# Side-chain swaps in a nanobody against a HicA family toxin

The target was a HicA family toxin from a type II toxin-antitoxin system of Alphaproteobacteria. The site combined a helix face with neighbouring strands and loops, and the binder was a 121-residue nanobody.

Target sequence: MSRPDRLLDAMRSNPRDWRIDDVATVCAASGVACTPPRKGSHYKVKHQGMAEILTIPAHRPIKPIYIRALVRFIDAVRESET

Starting nanobody: EVKLVESGGGLVQPGGSLRLSCAASGRISSILQTGWYRQTPGKQRDLVAGIISLGLTEYGDSVKGRFTISRDNTKNTVYLQMNSLKPEDTAVYYCAADIILEDDWDWHEYWGQGTQVTVSS

A model of the two together, with the target as the first chain:
Amino acid sequence: MSRPDRLLDAMRSNPRDWRIDDVATVCAASGVACTPPRKGSHYKVKHQGMAEILTIPAHRPIKPIYIRALVRFIDAVRESET
Amino acid sequence: EVKLVESGGGLVQPGGSLRLSCAASGRISSILQTGWYRQTPGKQRDLVAGIISLGLTEYGDSVKGRFTISRDNTKNTVYLQMNSLKPEDTAVYYCAADIILEDDWDWHEYWGQGTQVTVSS
Repeated sequence: MSRPDRLLDAMRSNPRDWRIDDVATVCAASGVACTPPRKGSHYKVKHQGMAEILTIPAHRPIKPIYIRALVRFIDAVRESET
Repeated sequence: EVKLVESGGGLVQPGGSLRLSCAASGRISSILQTGWYRQTPGKQRDLVAGIISLGLTEYGDSVKGRFTISRDNTKNTVYLQMNSLKPEDTAVYYCAADIILEDDWDWHEYWGQGTQVTVSS
């Protein structure tokens, strides 16, 4: 199991206390764009296979509901690619 | 300027129901998340329920199955349906939201003033 896979599993098990760098890591590993803002602190998570865009405010730590949404997003992307 | 206005609190007997509303007004570009929190004297605010723009919801363990969060995007309003109320649900309930303003390149967290819910016989 790769390190990004372990990170995603950890997010799934406990969505508390994650940072935007962790989000960027799991996104990159799954070919998901995590676009930093030019200014401000909200990142856009998107993938061409997904109609919707997830916006994540980079609060420290990121609110758990956003991490749960990220996990669902990445899981959906991975399922579409199998 | 953004305002969050809670309504629907009150006194109710155990086993009863209440529906809270949180209406957002102002020059809002988008609402990323809205949540309900509650606080009893001497304790920190606890998450009751949350909903994001994509529809994912979350609930505190003590309210799962009894409370339902929903939203009406046409009114920028989020609701909390509270069923099977218990004395332990007595608290001040606050709504809070992560909001991007029309003239702002960043997001901010906004809080309502709170509404009292009292569950007592």

All structures and binding effects here were computed, and none was measured. Numbering runs sequentially along each chain, without an antibody scheme. Each candidate was built from and compared with the reference, meaning the best design so far.

## 1. L54M

Binder Leu54, in CDR2, rested against target Glu52 and Leu54. The predicted effect of L54M on binding was unfavorable. Methionine reached target Met50, Ala69, Arg72 and Phe73, but the pose shifted and binder Asp98 lost its salt bridge to target Lys63. The longer chain may have pulled the interface out of register.

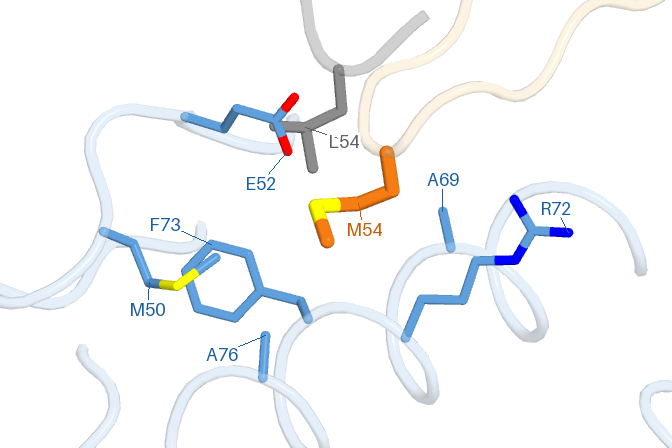
L54M near target Glu52, Arg72 and Phe73, old binder overlaid on the new pose, with the old side chain gray, the new one orange and target residues blue. Throughout, dashed lines are the polar contacts of just the one model drawn; the description keeps to bonds found in a majority of the models.

## 2. D98E

Binder Asp98, in CDR3, paired with target Lys63 and hydrogen-bonded to target Tyr66. With D98E, predicted binding was about unchanged, so aspartate stayed. Glutamate kept both interactions and added a hydrogen bond to target His59, suggesting that charge mattered more than exact length.

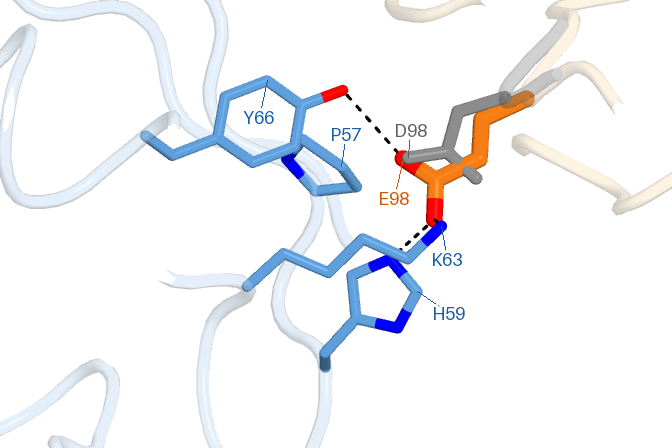
D98E with target His59, Lys63 and Tyr66.

## 3. L32N

Binder Leu32, in CDR1, nestled against target Thr55, Pro57 and Tyr66. Modelled affinity worsened sharply with L32N, and no reliable complex emerged. A polar amide probably suited this largely nonpolar patch poorly.

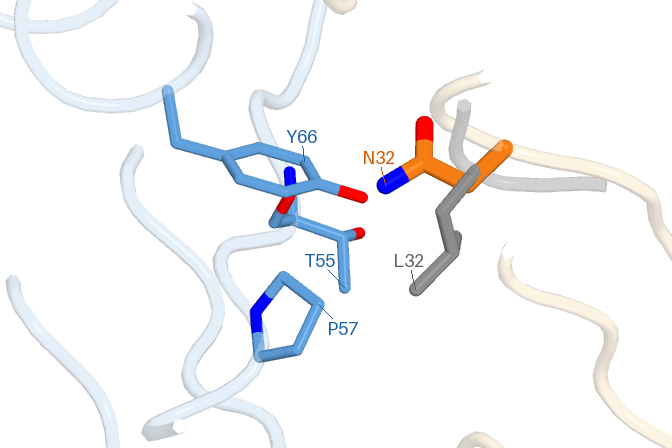
L32N overlaid on the earlier pose, with target Thr55, Pro57 and Tyr66.

## 4. E58M

Binder Glu58, in CDR2, lay against target Ile65. Relative to the reference, E58M made the predicted interaction neither clearly stronger nor weaker, and it was not kept. Methionine still met that isoleucine, though in a different pose. Either side chain could apparently supply the carbon surface for this contact.

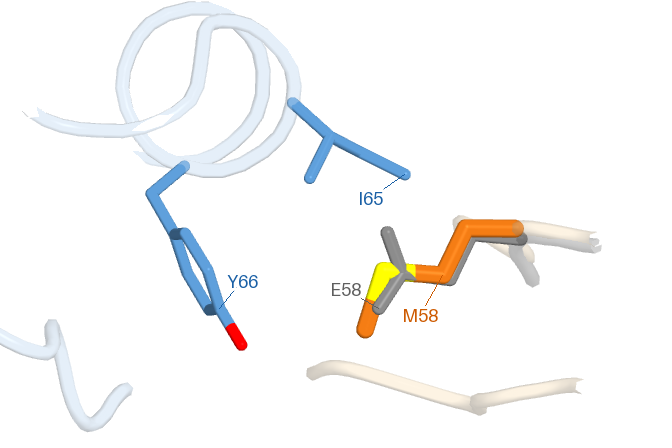
E58M with target Ile65 and Tyr66, old binder overlaid on the new pose.

## 5. E58F+W107S

This candidate changed binder Glu58, beside target Ile65, and CDR3's Trp107, which hydrogen-bonded to target Ser41 and covered target His42, Pro57 and His59. Following E58F+W107S, the complex was predicted to be far less stable. The nanobody could not be placed confidently. Losing the large indole ring is a plausible cause, but neither swap was isolated.

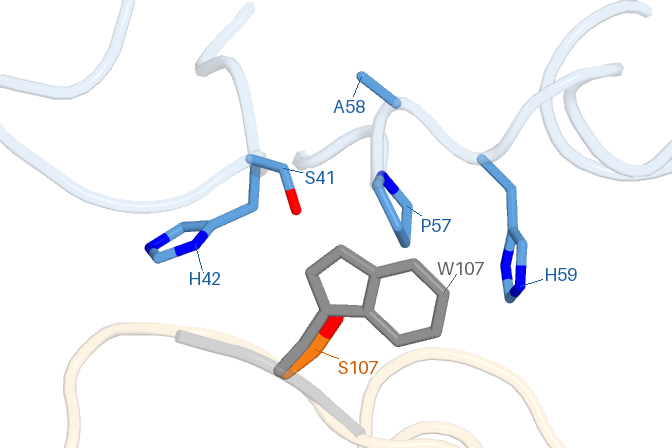
W107S overlaid on the earlier pose, with target Ser41, His42, Pro57 and His59.

## 6. L32M

L32M replaced the binder leucine lying against target Thr55, Pro57 and Tyr66. It was computed to be a strongly affinity-reducing change, with no trustworthy pose. Since asparagine also fared badly, the patch seemed to need leucine's branched shape as well as its hydrophobicity.

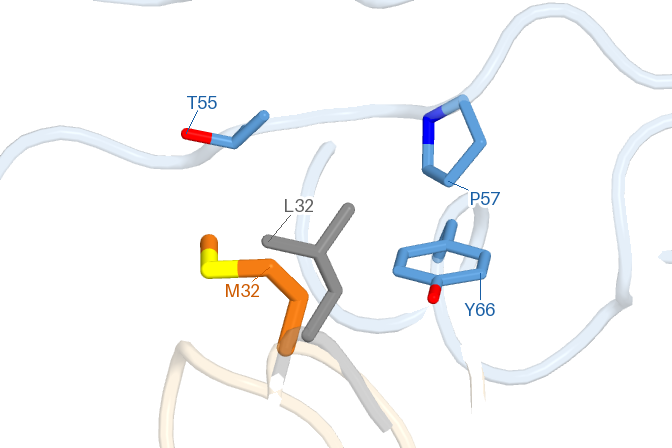
L32M overlaid on the earlier pose, with target Thr55, Pro57 and Tyr66.

## 7. W105G

Binder Trp105, in CDR3, leaned on target Lys39. The prediction for W105G was favorable, and it became the reference. Glycine only grazed target His42, while binder Gln33 gained packing against target Ile65, and binder Asp98 against target Lys63. Less bulk or a freer backbone may have let the loop settle.

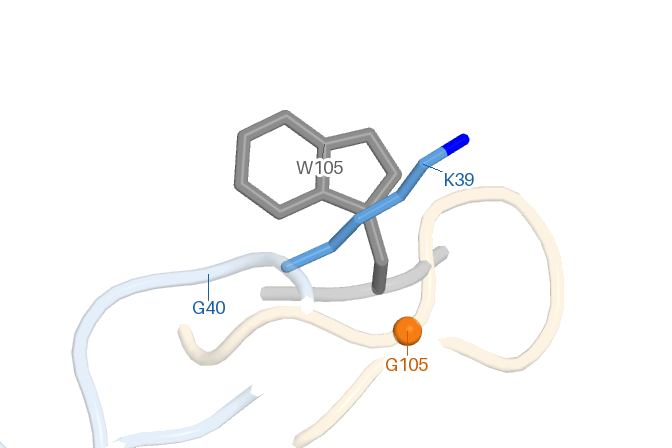
W105G with target Lys39 and Gly40.

## 8. W107L

Binder Trp107 still hydrogen-bonded to target Ser41 and spanned target His42, Pro57 and His59. With W107L, predicted binding weakened greatly. The nanobody adopted another pose, with leucine against target Pro37, His42 and Thr55. A smaller aliphatic group probably could not replace the broad, flat ring.

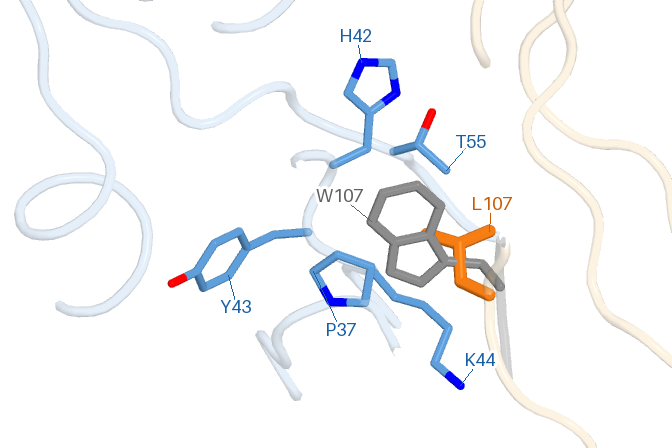
W107L with target Pro37, His42 and Thr55, old binder overlaid on the new pose.

## 9. L54I

Binder Leu54 contacted target Glu52 and Leu54. Modelled affinity improved with L54I, which joined W105G in the reference. Isoleucine only brushed the target, but binder Ile52 gained packing against target Tyr66 and binder Asp98 a hydrogen bond to target His59. The packing gained with W105G disappeared. A compact, branched residue may have seated its neighbours better.

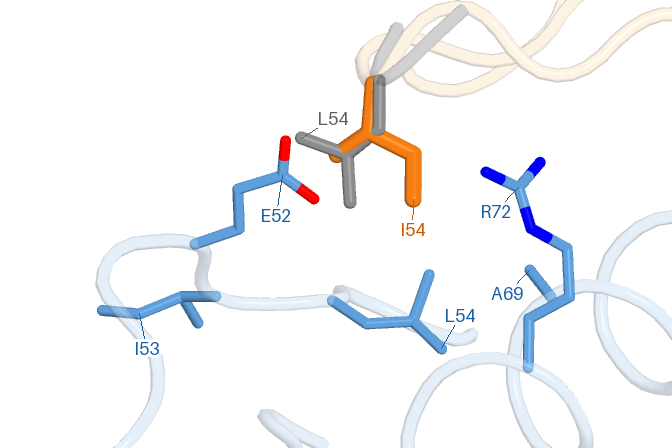
L54I with target Glu52, Ile53, Leu54 and Ala69.

## 10. D106E

Binder Asp106, in CDR3, touched target Gly40 and hydrogen-bonded to the target's His42 and Ser41 backbone. D106E made the predicted interaction much weaker than the reference's. Glutamate kept only the glycine contact, and binder Asp98 and Trp107 also lost hydrogen bonds. In this background, the extra methylene apparently disturbed the local polar network.

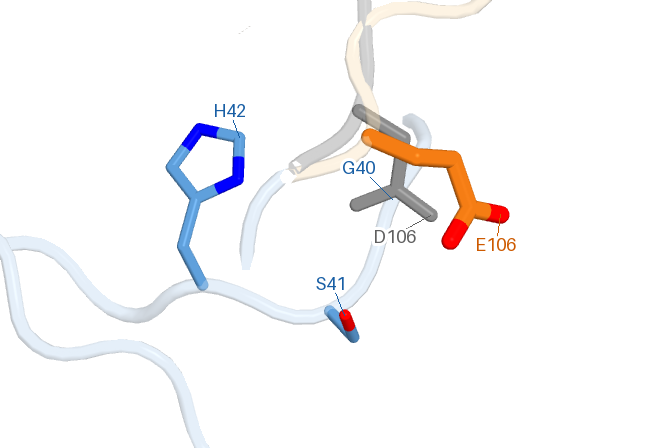
D106E with target Gly40, Ser41 and His42.

## 11. I54R

Binder Ile54 skimmed target Glu52, Ile53, Leu54 and Ala69. Following I54R, the modelled complex was far less stable. Arginine formed a salt bridge with target Glu52, but contacts elsewhere with target Lys63, Ile65 and Arg68 were lost. As with methionine, accommodating a long side chain seemed to cost more than it gained.

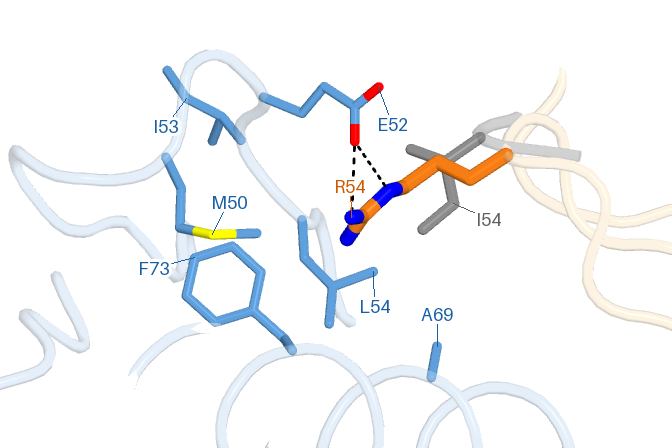
I54R with target Glu52, Leu54 and Ala69.

## 12. I51P

Binder Ile51, in CDR2, made only marginal contact with target Ile65. I51P was predicted to reduce affinity severely, and gave no dependable pose. That small contact cannot explain the result; proline, being rigid and lacking a backbone NH, may have distorted CDR2.

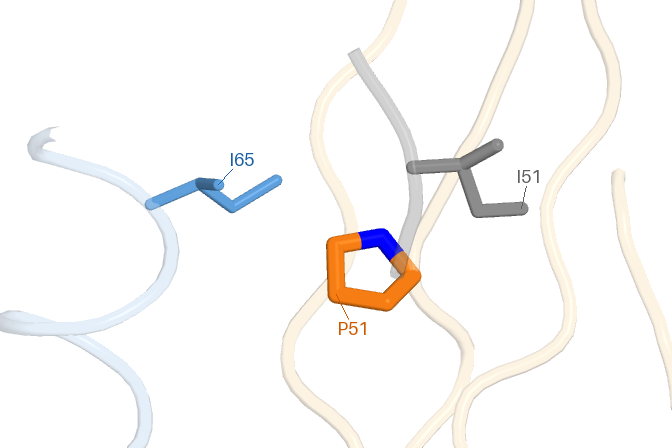
I51P with target Ile65.

## 13. I52R+E58R

Binder Ile52 sat against target Ile65 and Tyr66, while binder Glu58 touched target Ile65 and paired with target Arg68. The computed effect of I52R+E58R was strongly unfavorable, with no convincing placement. New positive charges near target Lys63 and Arg68 could have been repelled, though each swap's share is unknown.

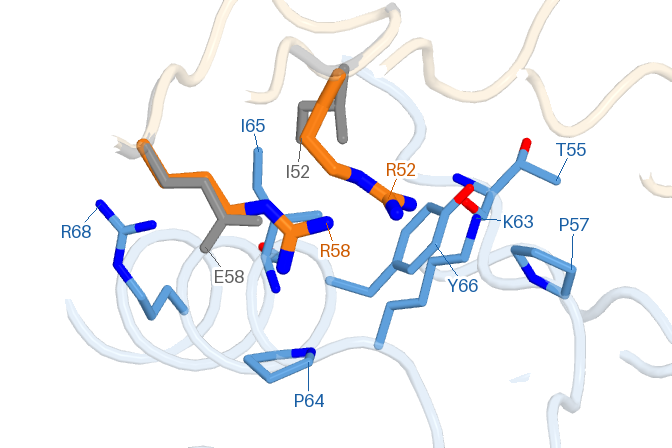
I52R+E58R overlaid on the earlier pose, with target Lys63, Ile65, Tyr66 and Arg68.

## 14. W107F

Binder Trp107 combined ring packing with hydrogen bonds to target Ser41. With W107F, predicted binding weakened. Phenylalanine still met target Ser41, Pro57 and His59, but lost those bonds and the contact with target His42. Keeping an aromatic ring probably made the penalty milder than leucine's.

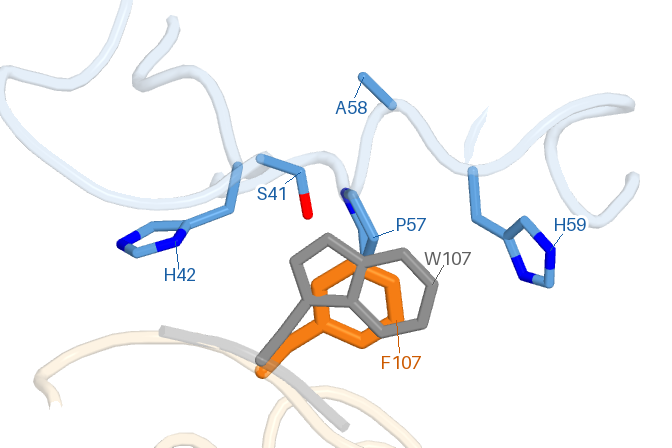
W107F with target Ser41, His42, Pro57 and His59.

## 15. T57Y+I100L

The backbone of binder Thr57, in CDR2, hydrogen-bonded to target Arg68, and CDR3's Ile100 touched target His42. Expected affinity worsened with T57Y+I100L. Neither new residue held a consistent target contact, and the pose shifted. Either swap, or both, could have been responsible.

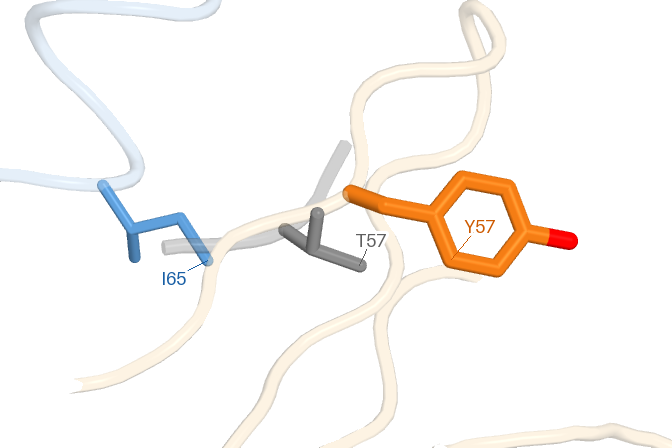
T57Y with target Ile65.

## 16. W107Y

W107Y put a phenol where the binder's indole met target Ser41, His42, Pro57 and His59. It made the predicted interaction weaker than the reference's. Tyrosine retained only target Pro57 and His59, so its hydroxyl apparently could not make up for the smaller ring.

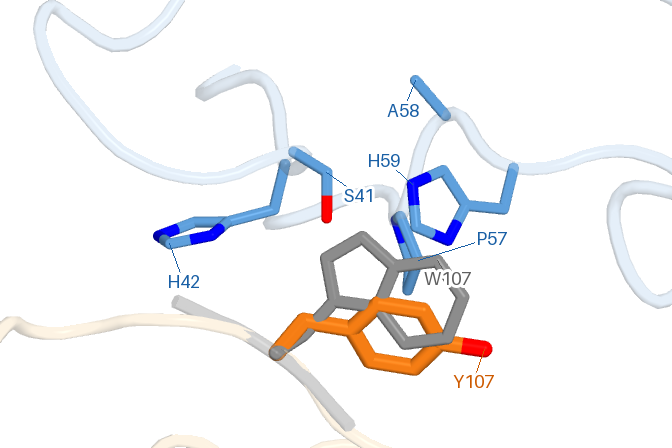
W107Y with target Ser41, His42, Pro57 and His59.

## 17. Q33Y+D106E

Binder Gln33, in CDR1, hydrogen-bonded to target Lys63 and touched target Tyr66, while binder Asp106 engaged target Gly40, Ser41 and His42. Following Q33Y+D106E, the complex was predicted to be more stable, and both swaps entered the reference.

Binder Tyr33 lay across target Lys63, Ile65 and Tyr66. Binder Glu106 now formed a salt bridge with target Arg38 and a hydrogen bond with target Ser41. Since D106E alone had fared badly, tyrosine may have outweighed its cost or helped it find new partners. Q33Y was never tried alone.

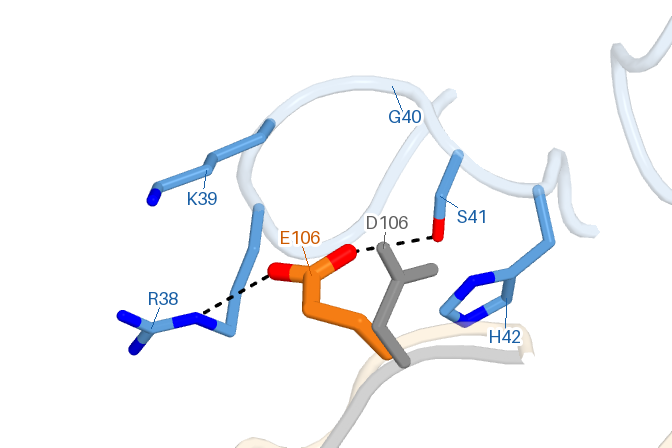
D106E with target Arg38, Lys39 and Ser41.

## 18. D98Y

Binder Asp98 touched target Pro57, paired with target Lys63 and hydrogen-bonded to target Tyr66. D98Y was modelled as a strongly affinity-reducing change. Tyrosine hydrogen-bonded to target His59 and Lys63, but the salt bridge vanished and binder Tyr33 came off target Tyr66. Given that glutamate was tolerated, lost charge and added bulk were the likely causes.

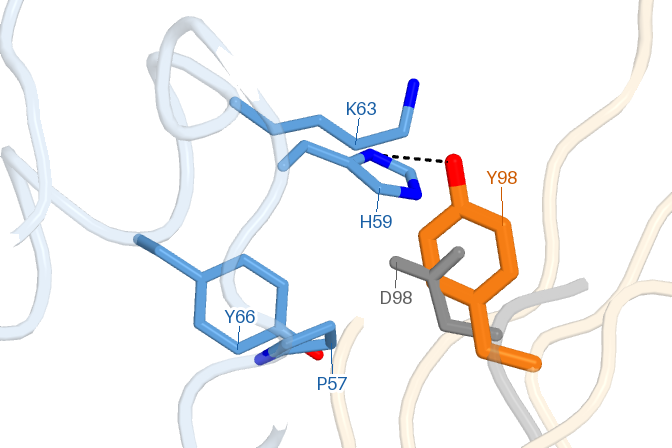
D98Y with target Pro57, His59, Lys63 and Tyr66.

## The highest-ranked design

Candidate 17, carrying Q33Y+L54I+W105G+D106E, was predicted to bind far better than the start, with a confidently modelled interface.

Final sequence: EVKLVESGGGLVQPGGSLRLSCAASGRISSILYTGWYRQTPGKQRDLVAGIISIGLTEYGDSVKGRFTISRDNTKNTVYLQMNSLKPEDTAVYYCAADIILEDDGEWHEYWGQGTQVTVSS

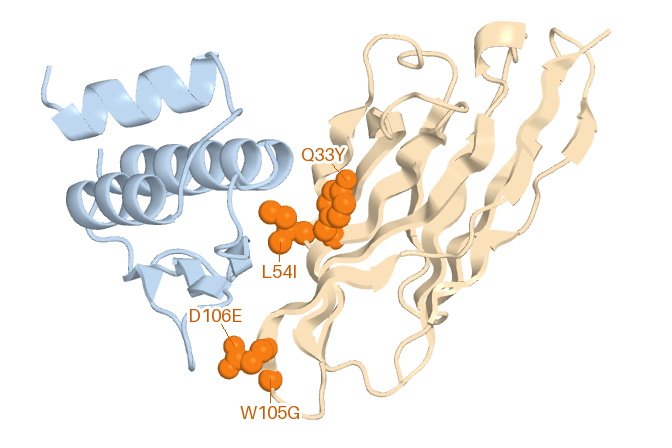
The final complex, target pale blue and binder pale orange, with side chains that differ from the start as orange spheres.

## What this target wants

The predictions favored hydrophobic cover over target Pro57, Ile65 and Tyr66, supplied by binder Leu32, Tyr33 and Ile52, with binder Leu56 further along the target helix. They also favored an acid at binder position 98 facing target Lys63, and tryptophan at 107 against target Ser41, Pro57 and His59. Smaller aromatics there were only partial substitutes.

Elsewhere on the binder, the models preferred compact isoleucine at 54 and glycine over tryptophan at 105, tolerated methionine at 58, and favored Glu106 only alongside Tyr33. They argued against replacing Leu32, long side chains at 54, proline at 51, and paired arginines at 52 and 58. New local contacts were a poor guide when they came at the expense of the interactions around target Lys63.